Mutating a minibinder against a peptidyl-prolyl cis-trans isomerase

The target is a peptidyl-prolyl cis-trans isomerase from Oceanospirillales.

Target sequence: MNISNNCYVEIHYALFNEENEVMDGSRGGEPLPYIQGQANIIPGLEAALLGKAKGDTFTVTIAPEQGYGDRDESKVSIIDAESFAGFDQIEEGMLCQLEGEDGEPQLVTISLIEEDEVTIDANHPFAGKTLNFEVEVVAVREATDTELRDGIVG

Starting binder sequence: GREEEERLMRELRRLIREQIRILFRLQYASGEERERLREEERRVREEIREIMRRLGLEPFYFQDIGGNTIIIYDREILPERLFLLFNYRPSR

Computed backbone of the complex, before any changes:
């Protein structure tokens, strides 16, 4: 069965940066499920998977426009180091949640720690990046009516 | 018991991974899908807090100058790998 809209698909992938370092992946664990045509994965990867079949392997390079978009520098903020008083340590790269004006949490990464200031970054970690994928199609089937209605949980 | 505690820790890590996925998806969501994701995040967050309470764990809380709350989970309970590739984009 070839991947087309409304197919339930399972893939293994490895994501590499421009230095060929693994940034993310599913290998060593369960394959990643998605439904073709429902934007469960980034547009560039969904497009590359169209027409593939179980057992196919391929590589694809995805520009930011078909991935996580450009960086938005307005999402980088500087806050006083005093805001982190009260825990044993903070480290660059640490994920934290910032509660916004409406009380909704927002993920940020601590990108720089200086003596009096901490820089936080609300961009997606892959914003602005060219993404290199190695992909294996593990399974392809028609999605059930429940899956089409409710989506993939997980 | 030790087995129950281990099970709760696995479930806690699973829920934190799910919360993080929802928070990333919210960056791209709008309209009804955004409201649905907000409700789901709230429910997941409540489950996280209940499991942490049963385990005797607390997240670290900090406030910035504007009184916003910054929440940091202990490194030991964060999942080792986040599925950052997964990107939910609602239909337009």

All structures and binding effects described here come from computation, and none has been measured.

The first variant carries the binder mutations Q63K, D64E and L85I, which together lower predicted affinity. In the parent sequence, Leu85 sits among the target's Tyr13, Leu32 and Phe133 while its backbone hydrogen-bonds to Asp24 and Tyr68. Binder Gln63 makes a backbone hydrogen bond to target Ser83, and binder Asp64 hardly engages. The variant cannot be placed reliably. Isoleucine branches close to the backbone and may fit the leucine's pocket poorly, but the mutations cannot be judged separately. None is kept.

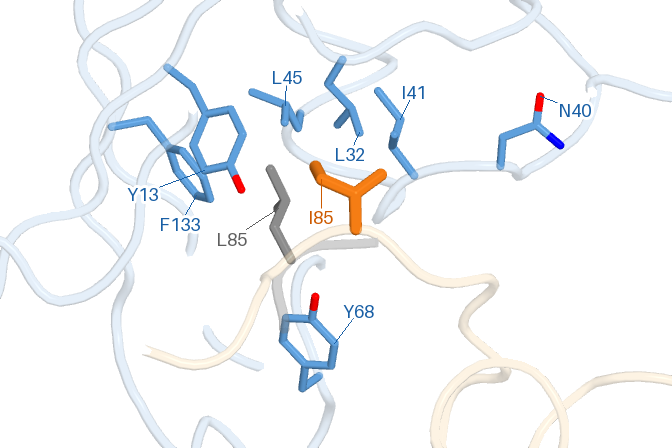
L85I, with the old side chain in gray, the new one in orange, and target residues including Tyr13, Leu32 and Phe133 in blue. Only one of the repeated predictions is pictured each time, with dashes for its possible hydrogen bonds; the description keeps to bonds found in a majority of the models.

The binder is next changed by N68G, L84Y and F86E, and a large predicted enhancement follows. Gly68 and Glu86 loosen their predecessors' contacts with the target's Leu98, Glu99 and Asn40. Binder Tyr84 keeps the backbone hydrogen bonds to target Asp24 and Tyr68, but leans on Asp24 instead of Pro125 and Phe126. Elsewhere, binder Arg45 and Ile65 reach target Pro105 and Ile79, respectively. Glycine's flexibility may help its strand settle, though no mutation can be credited alone. This becomes the parent sequence.

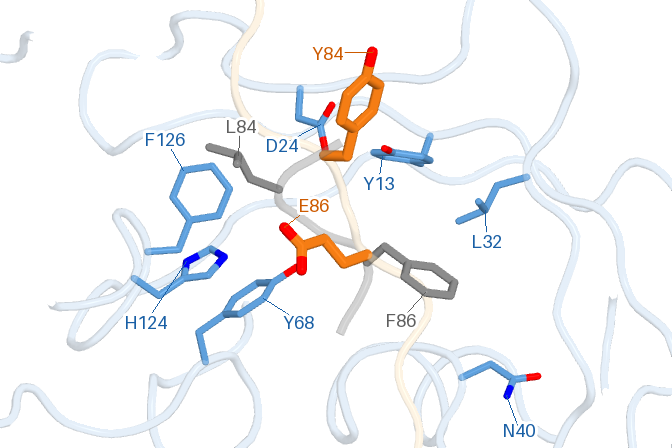
L84Y and F86E, with target residues including Asp24, Asn40 and Tyr68.

Introduced into the parent sequence, Q19K, Y73S and Y84I produce a large loss in predicted binding. Binder Gln19 had hydrogen-bonded to target Gln97, which binder Tyr73 only grazed. With no dependable model of the new complex, the cause is uncertain: lysine may not preserve that bond, serine removes an aromatic ring, and isoleucine may disturb the backbone bonds at position 84. The parent sequence stays.

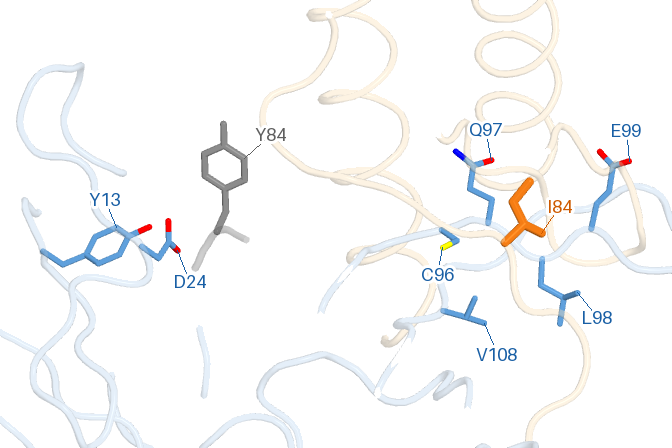
Y84I laid onto the parent's pose, with target residues including Tyr13 and Asp24.

The variant with F24I, R75F and Y84K is predicted to be a severely compromised binder and is dropped. In the parent, Phe24 rests against the target's Leu107, His124 and Pro125, and binder Arg75 forms a salt bridge with target Glu91. The mutations take away the rings at 24 and 84 and the charge at 75. Any of these could matter, and the variant's placement is too uncertain to say more.

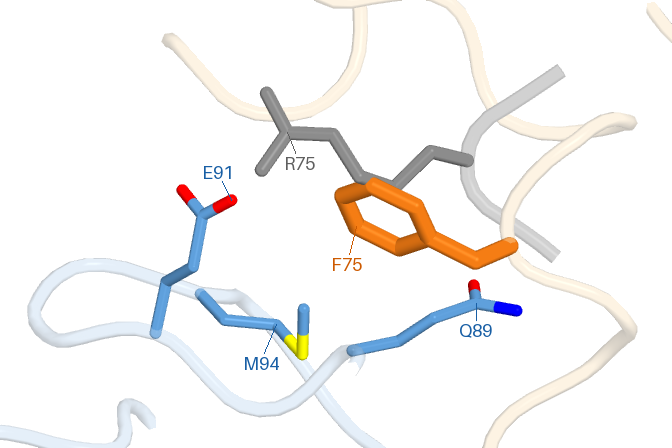
R75F laid onto the parent's pose, with target Gln89, Glu91 and Met94.

Combining F24D, Y28H and I70V sharply lowers predicted affinity, leaving no trustworthy bound structure. The parent's Phe24 and Tyr28 both contact target His124 from the first helix, and binder Ile70 lies against target Leu98. Burying aspartate beside the target's Leu107 and Pro125 is plausibly costly, although the smaller side chains at 28 and 70 may contribute. The parent sequence is retained.

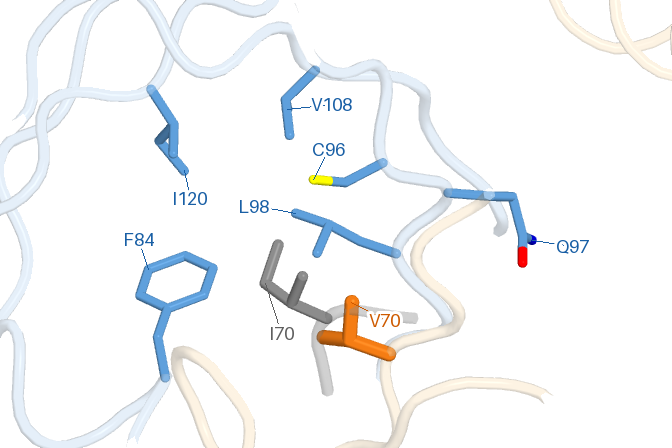
I70V, with target residues including Phe84, Cys96 and Leu98.

When the binder receives I72E, Y73Q and R75K, severe impairment is predicted, and the variant is set aside. Ile72 had nestled against the target's Met94 and Cys96, nonpolar neighbours that would probably suit glutamate badly. Lysine at least retains the charge that binder Arg75 offered target Glu91, whereas Y73Q removes a ring. The new contacts cannot be modelled with confidence.

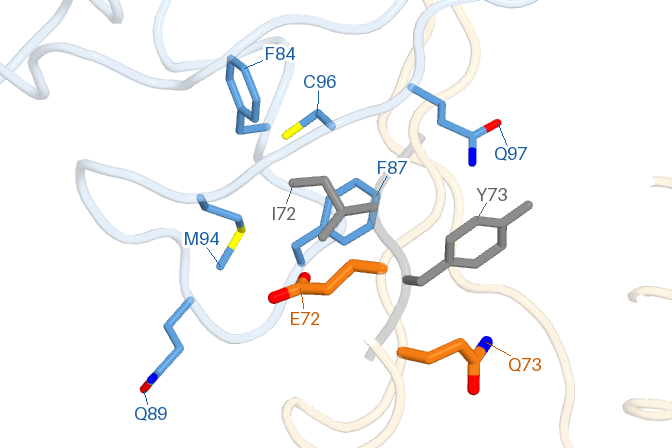
I72E and Y73Q, with target residues including Met94, Cys96 and Gln97.

In the parent sequence, P59R and I71M produce a gain in predicted binding. Arg59, in the third helix, only brushes the target's Gly86 and Asp88. Binder Met71 keeps the backbone pairing with target Gln97 but gives up contact with Glu99. The binder also shifts: its Arg34 and Arg45 form salt bridges with target Glu104 and Glu99, respectively, while some contacts go, including binder Gln19's bond to target Gln97. The benefit may come from this repositioning. Both mutations are carried forward.

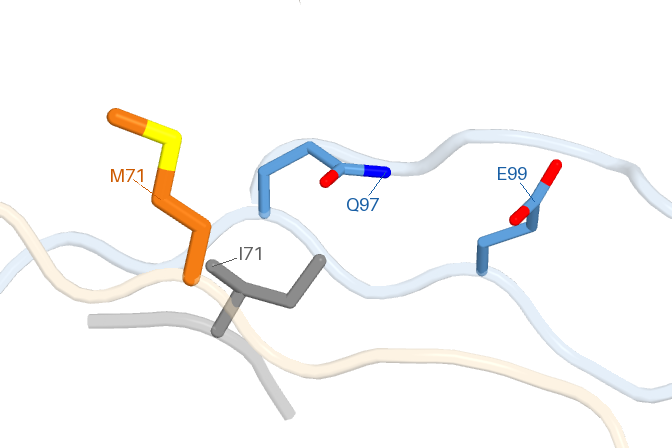
I71M, with target Gln97 and Glu99.

Variant Q63N behaves in the prediction much like the parent sequence and is not adopted. Gln63, in the binder's first strand, touches the target's Gly86 and Phe87 and hydrogen-bonds to the Gly86 backbone. The shorter asparagine still meets Phe87 but bonds to the backbone of target Ser83, apparently an even trade.

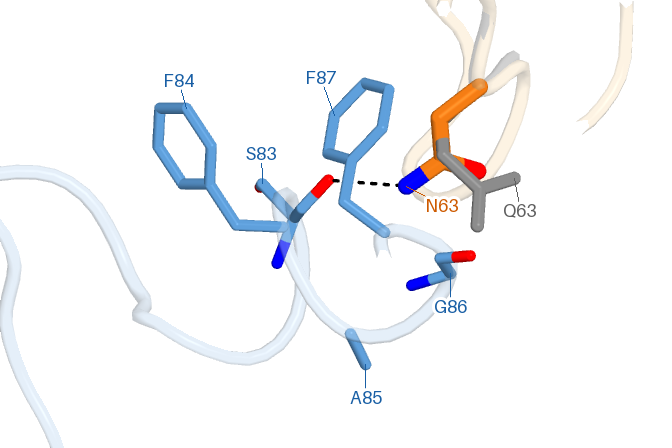
Q63N, with target residues including Ser83, Gly86 and Phe87.

Together, F24M, I72V and Y88M lower predicted affinity. Each new side chain keeps part of the old footprint but loses a target partner: His124 for position 24, Met94 for position 72 and Tyr68 for position 88. All three replacements are hydrophobic, which suggests that size and shape also matter at one or more of these sites. They are discarded.

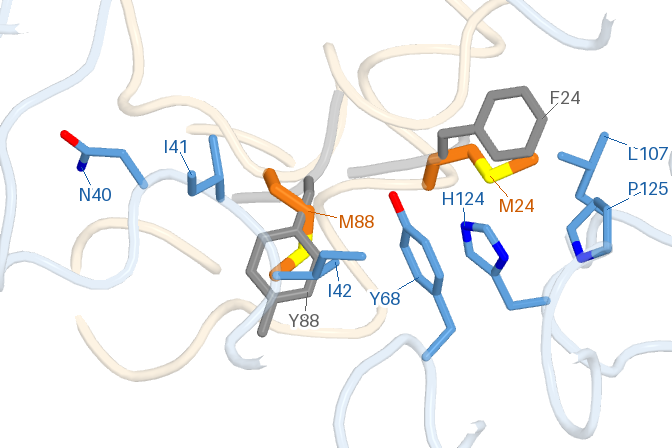
Y88M and F24M, with target residues including Ile41, Tyr68, Leu107 and His124.

The binder is changed by I65Q, with essentially no net effect on predicted binding. This first-strand position lies against target Ser83 either way, and glutamine adds a hydrogen bond to it. Such a bond may gain little because both partners must give up bonds to water. Ile65 stays.

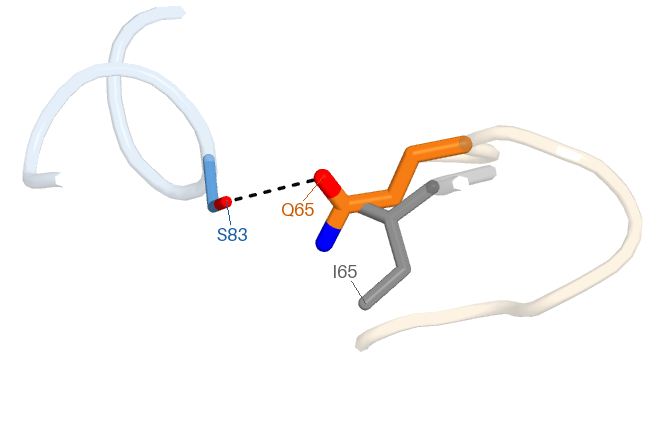
I65Q, with target Ser83.

Placed in the parent sequence, Y73R produces a large loss in predicted binding and is rejected. In the current parent, Tyr73 pairs its backbone with target Leu95 and lies across Leu95, Cys96, Gln97 and Leu107. The variant has no reliable bound arrangement. Here a lone mutation accounts for the loss, probably because a flexible, charged side chain cannot replace a ring on this largely nonpolar surface.

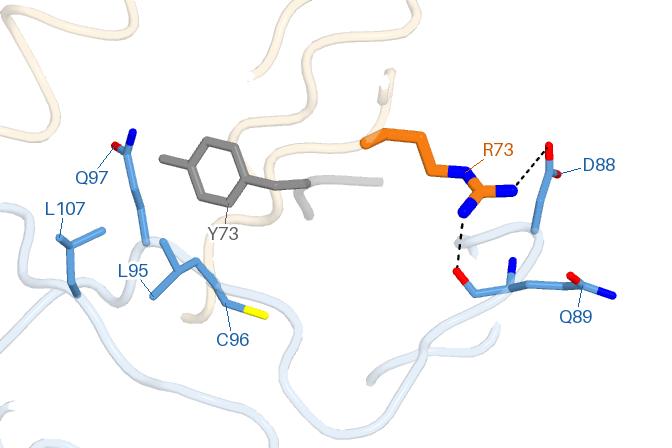
Y73R, with target residues including Leu95, Gln97 and Leu107.

Variant Y88F is predicted to be roughly equivalent to the parent sequence. Without the hydroxyl, this loop residue leaves the target's Ile41 and Ile42 and only skims Tyr68 and His124. Binder Leu85 loses its bond to target Asp24, while binder Asn87 gains a backbone pairing with target Asn40. The loop seems to offset its losses by rearranging, and Tyr88 remains.

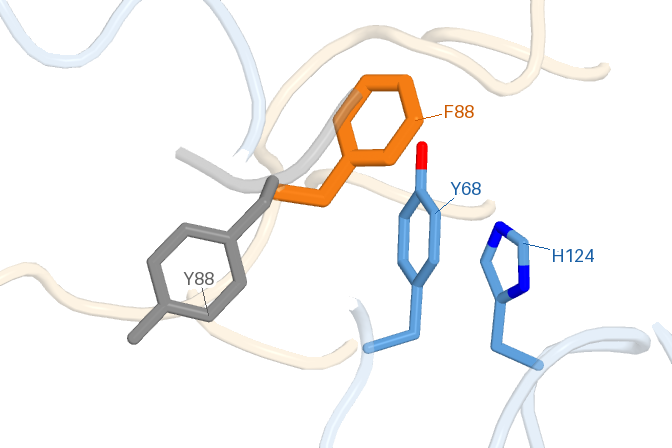
Y88F, with the old binder laid onto the new pose beside target Tyr68 and His124.

The mutations L23E, Y61H and E86K greatly lower predicted affinity and are not kept. Leu23, in the first helix, had been seated against the target's Gln97, Pro105, Gln106 and Leu107. Binder Tyr61 had scarcely met target Phe87, and binder Glu86 had rested on target Leu32. Burying a charge at 23 is a plausible cause, but the charge reversal at 86 could also matter, and there is no credible structure to consult.

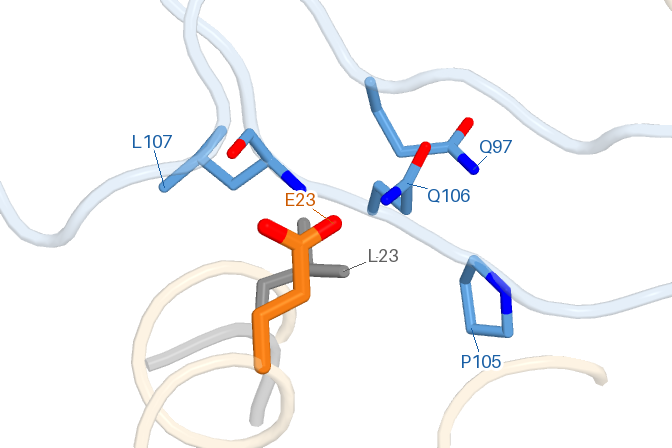
L23E laid onto the parent's pose, with target Gln97, Pro105, Gln106 and Leu107.

Changing the binder by Q63N, M71I and I72L leads to predicted impairment. Leu72 exchanges target Cys96 for Ile90. Along the same strand, binder Thr69 loses its backbone pairing with target Glu99, and binder Ile70 leaves target Phe84. The salt bridge from binder Arg45 also goes. Since Q63N alone was about neutral, suspicion falls on positions 71 and 72, or on the combination. The parent sequence stands.

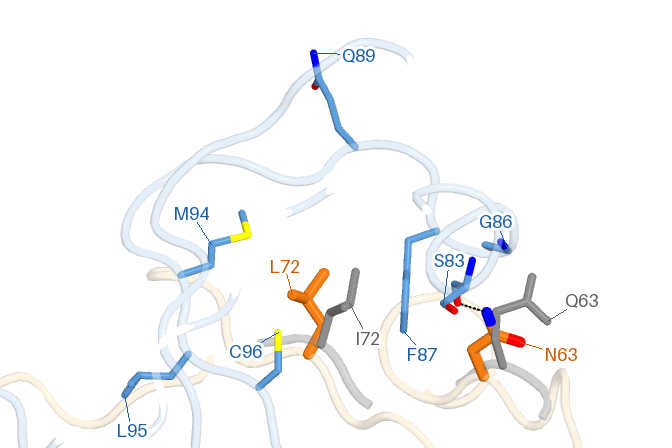
I72L and Q63N, with target residues including Phe87, Met94 and Cys96.

Introduced into the parent sequence, Q27F produces a gain in predicted binding. Gln27 made only glancing contact with the target's Leu107 and His124, whereas phenylalanine settles against both and against Asn123. One helical turn from binder Phe24, the new ring probably extends the same nonpolar patch. Binder Gly67 also gains a backbone hydrogen bond with target Glu101. The mutation joins the parent sequence.

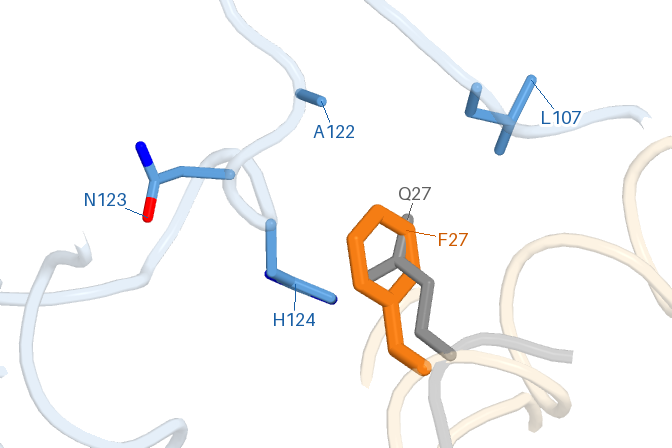
Q27F, with target Leu107, Ala122, Asn123 and His124.

The variant with L82Y and P90L is modelled as binding about as well as its parent. In the binder's terminal loop, Tyr82 reaches target Met23 and Asp24, and Leu90 reaches target Ala39, where the old residues contributed little. Binder Arg81 meanwhile loses its hydrogen bond to target Gly25. The contacts do not clearly explain why the extra packing brings no benefit, and neither mutation is adopted.

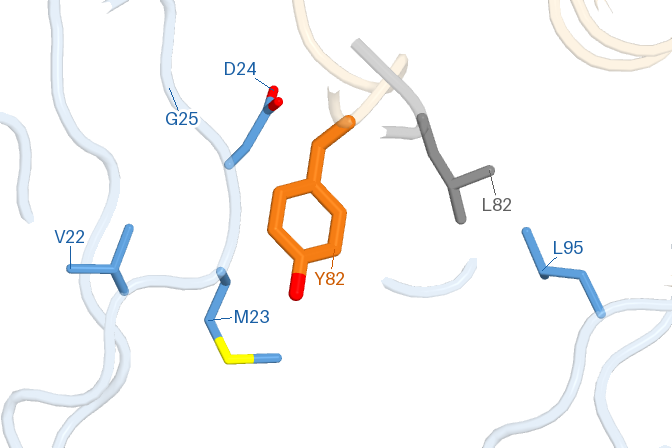
L82Y, with target residues including Met23, Asp24 and Leu95.

Pairing E41I with R92Y keeps predicted affinity about unchanged. Position 41, in the second helix, touches target Pro105 with either side chain. Binder Tyr92 gives up the arginine's contacts with target Arg149 and Asp150, suggesting that they are dispensable or offset by changes elsewhere. The parent sequence is kept.

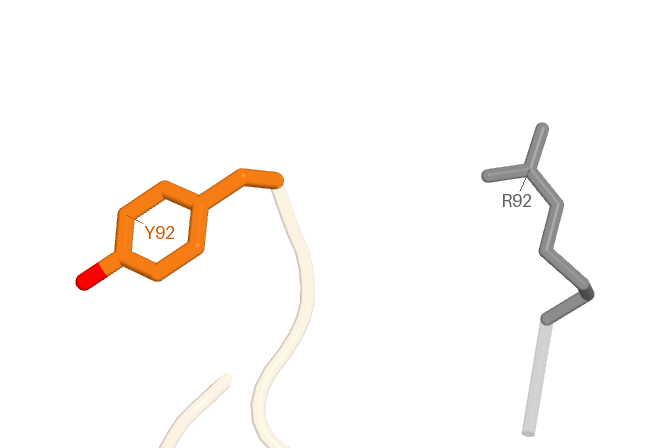
R92Y, with the old binder laid onto the new pose and no target residue near enough to draw.

The best design overall carries Q27F, P59R, N68G, I71M, L84Y and F86E, and is predicted to bind far better than the starting binder.

Final sequence: GREEEERLMRELRRLIREQIRILFRLFYASGEERERLREEERRVREEIREIMRRLGLERFYFQDIGGGTIMIYDREILPERLFYLENYRPSR

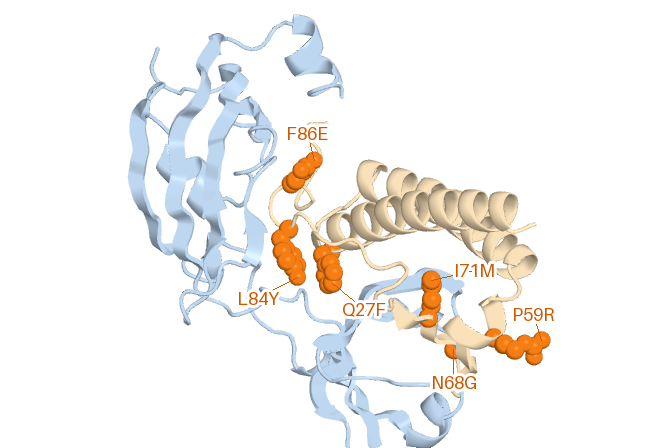
The final complex, with the target in pale blue, the binder in pale orange, and side chains that differ from the start as orange spheres.

The predictions favor a binder whose backbone at 67, 69, 71 and 73 pairs with the target's Glu101, Glu99, Gln97 and Leu95. Along that stretch they favor Ile70 and Ile72 against the target's Phe87 and Cys96, and tyrosine rather than arginine at 73. On the first helix, they favor Leu23 and aromatic rings at 24, 27 and 28 to cover the target surface around Leu107 and His124. Binder arginines at 34, 38 and 45 complement target Glu104 and Glu99. In the terminal loop, binder Tyr84 offers backbone bonds to target Asp24 and Tyr68, binder Leu85 fills a hydrophobic pocket, and position 88 accepts tyrosine or phenylalanine.

The predictions disfavor variants that put charges at 23, 24, 72 or 84, or that trim the large contacting side chains, although that evidence comes from combined mutations. Extra hydrogen bonds or packing at the margins make little predicted difference, while the clearest single gain comes from placing a ring at 27, beside an existing nonpolar patch.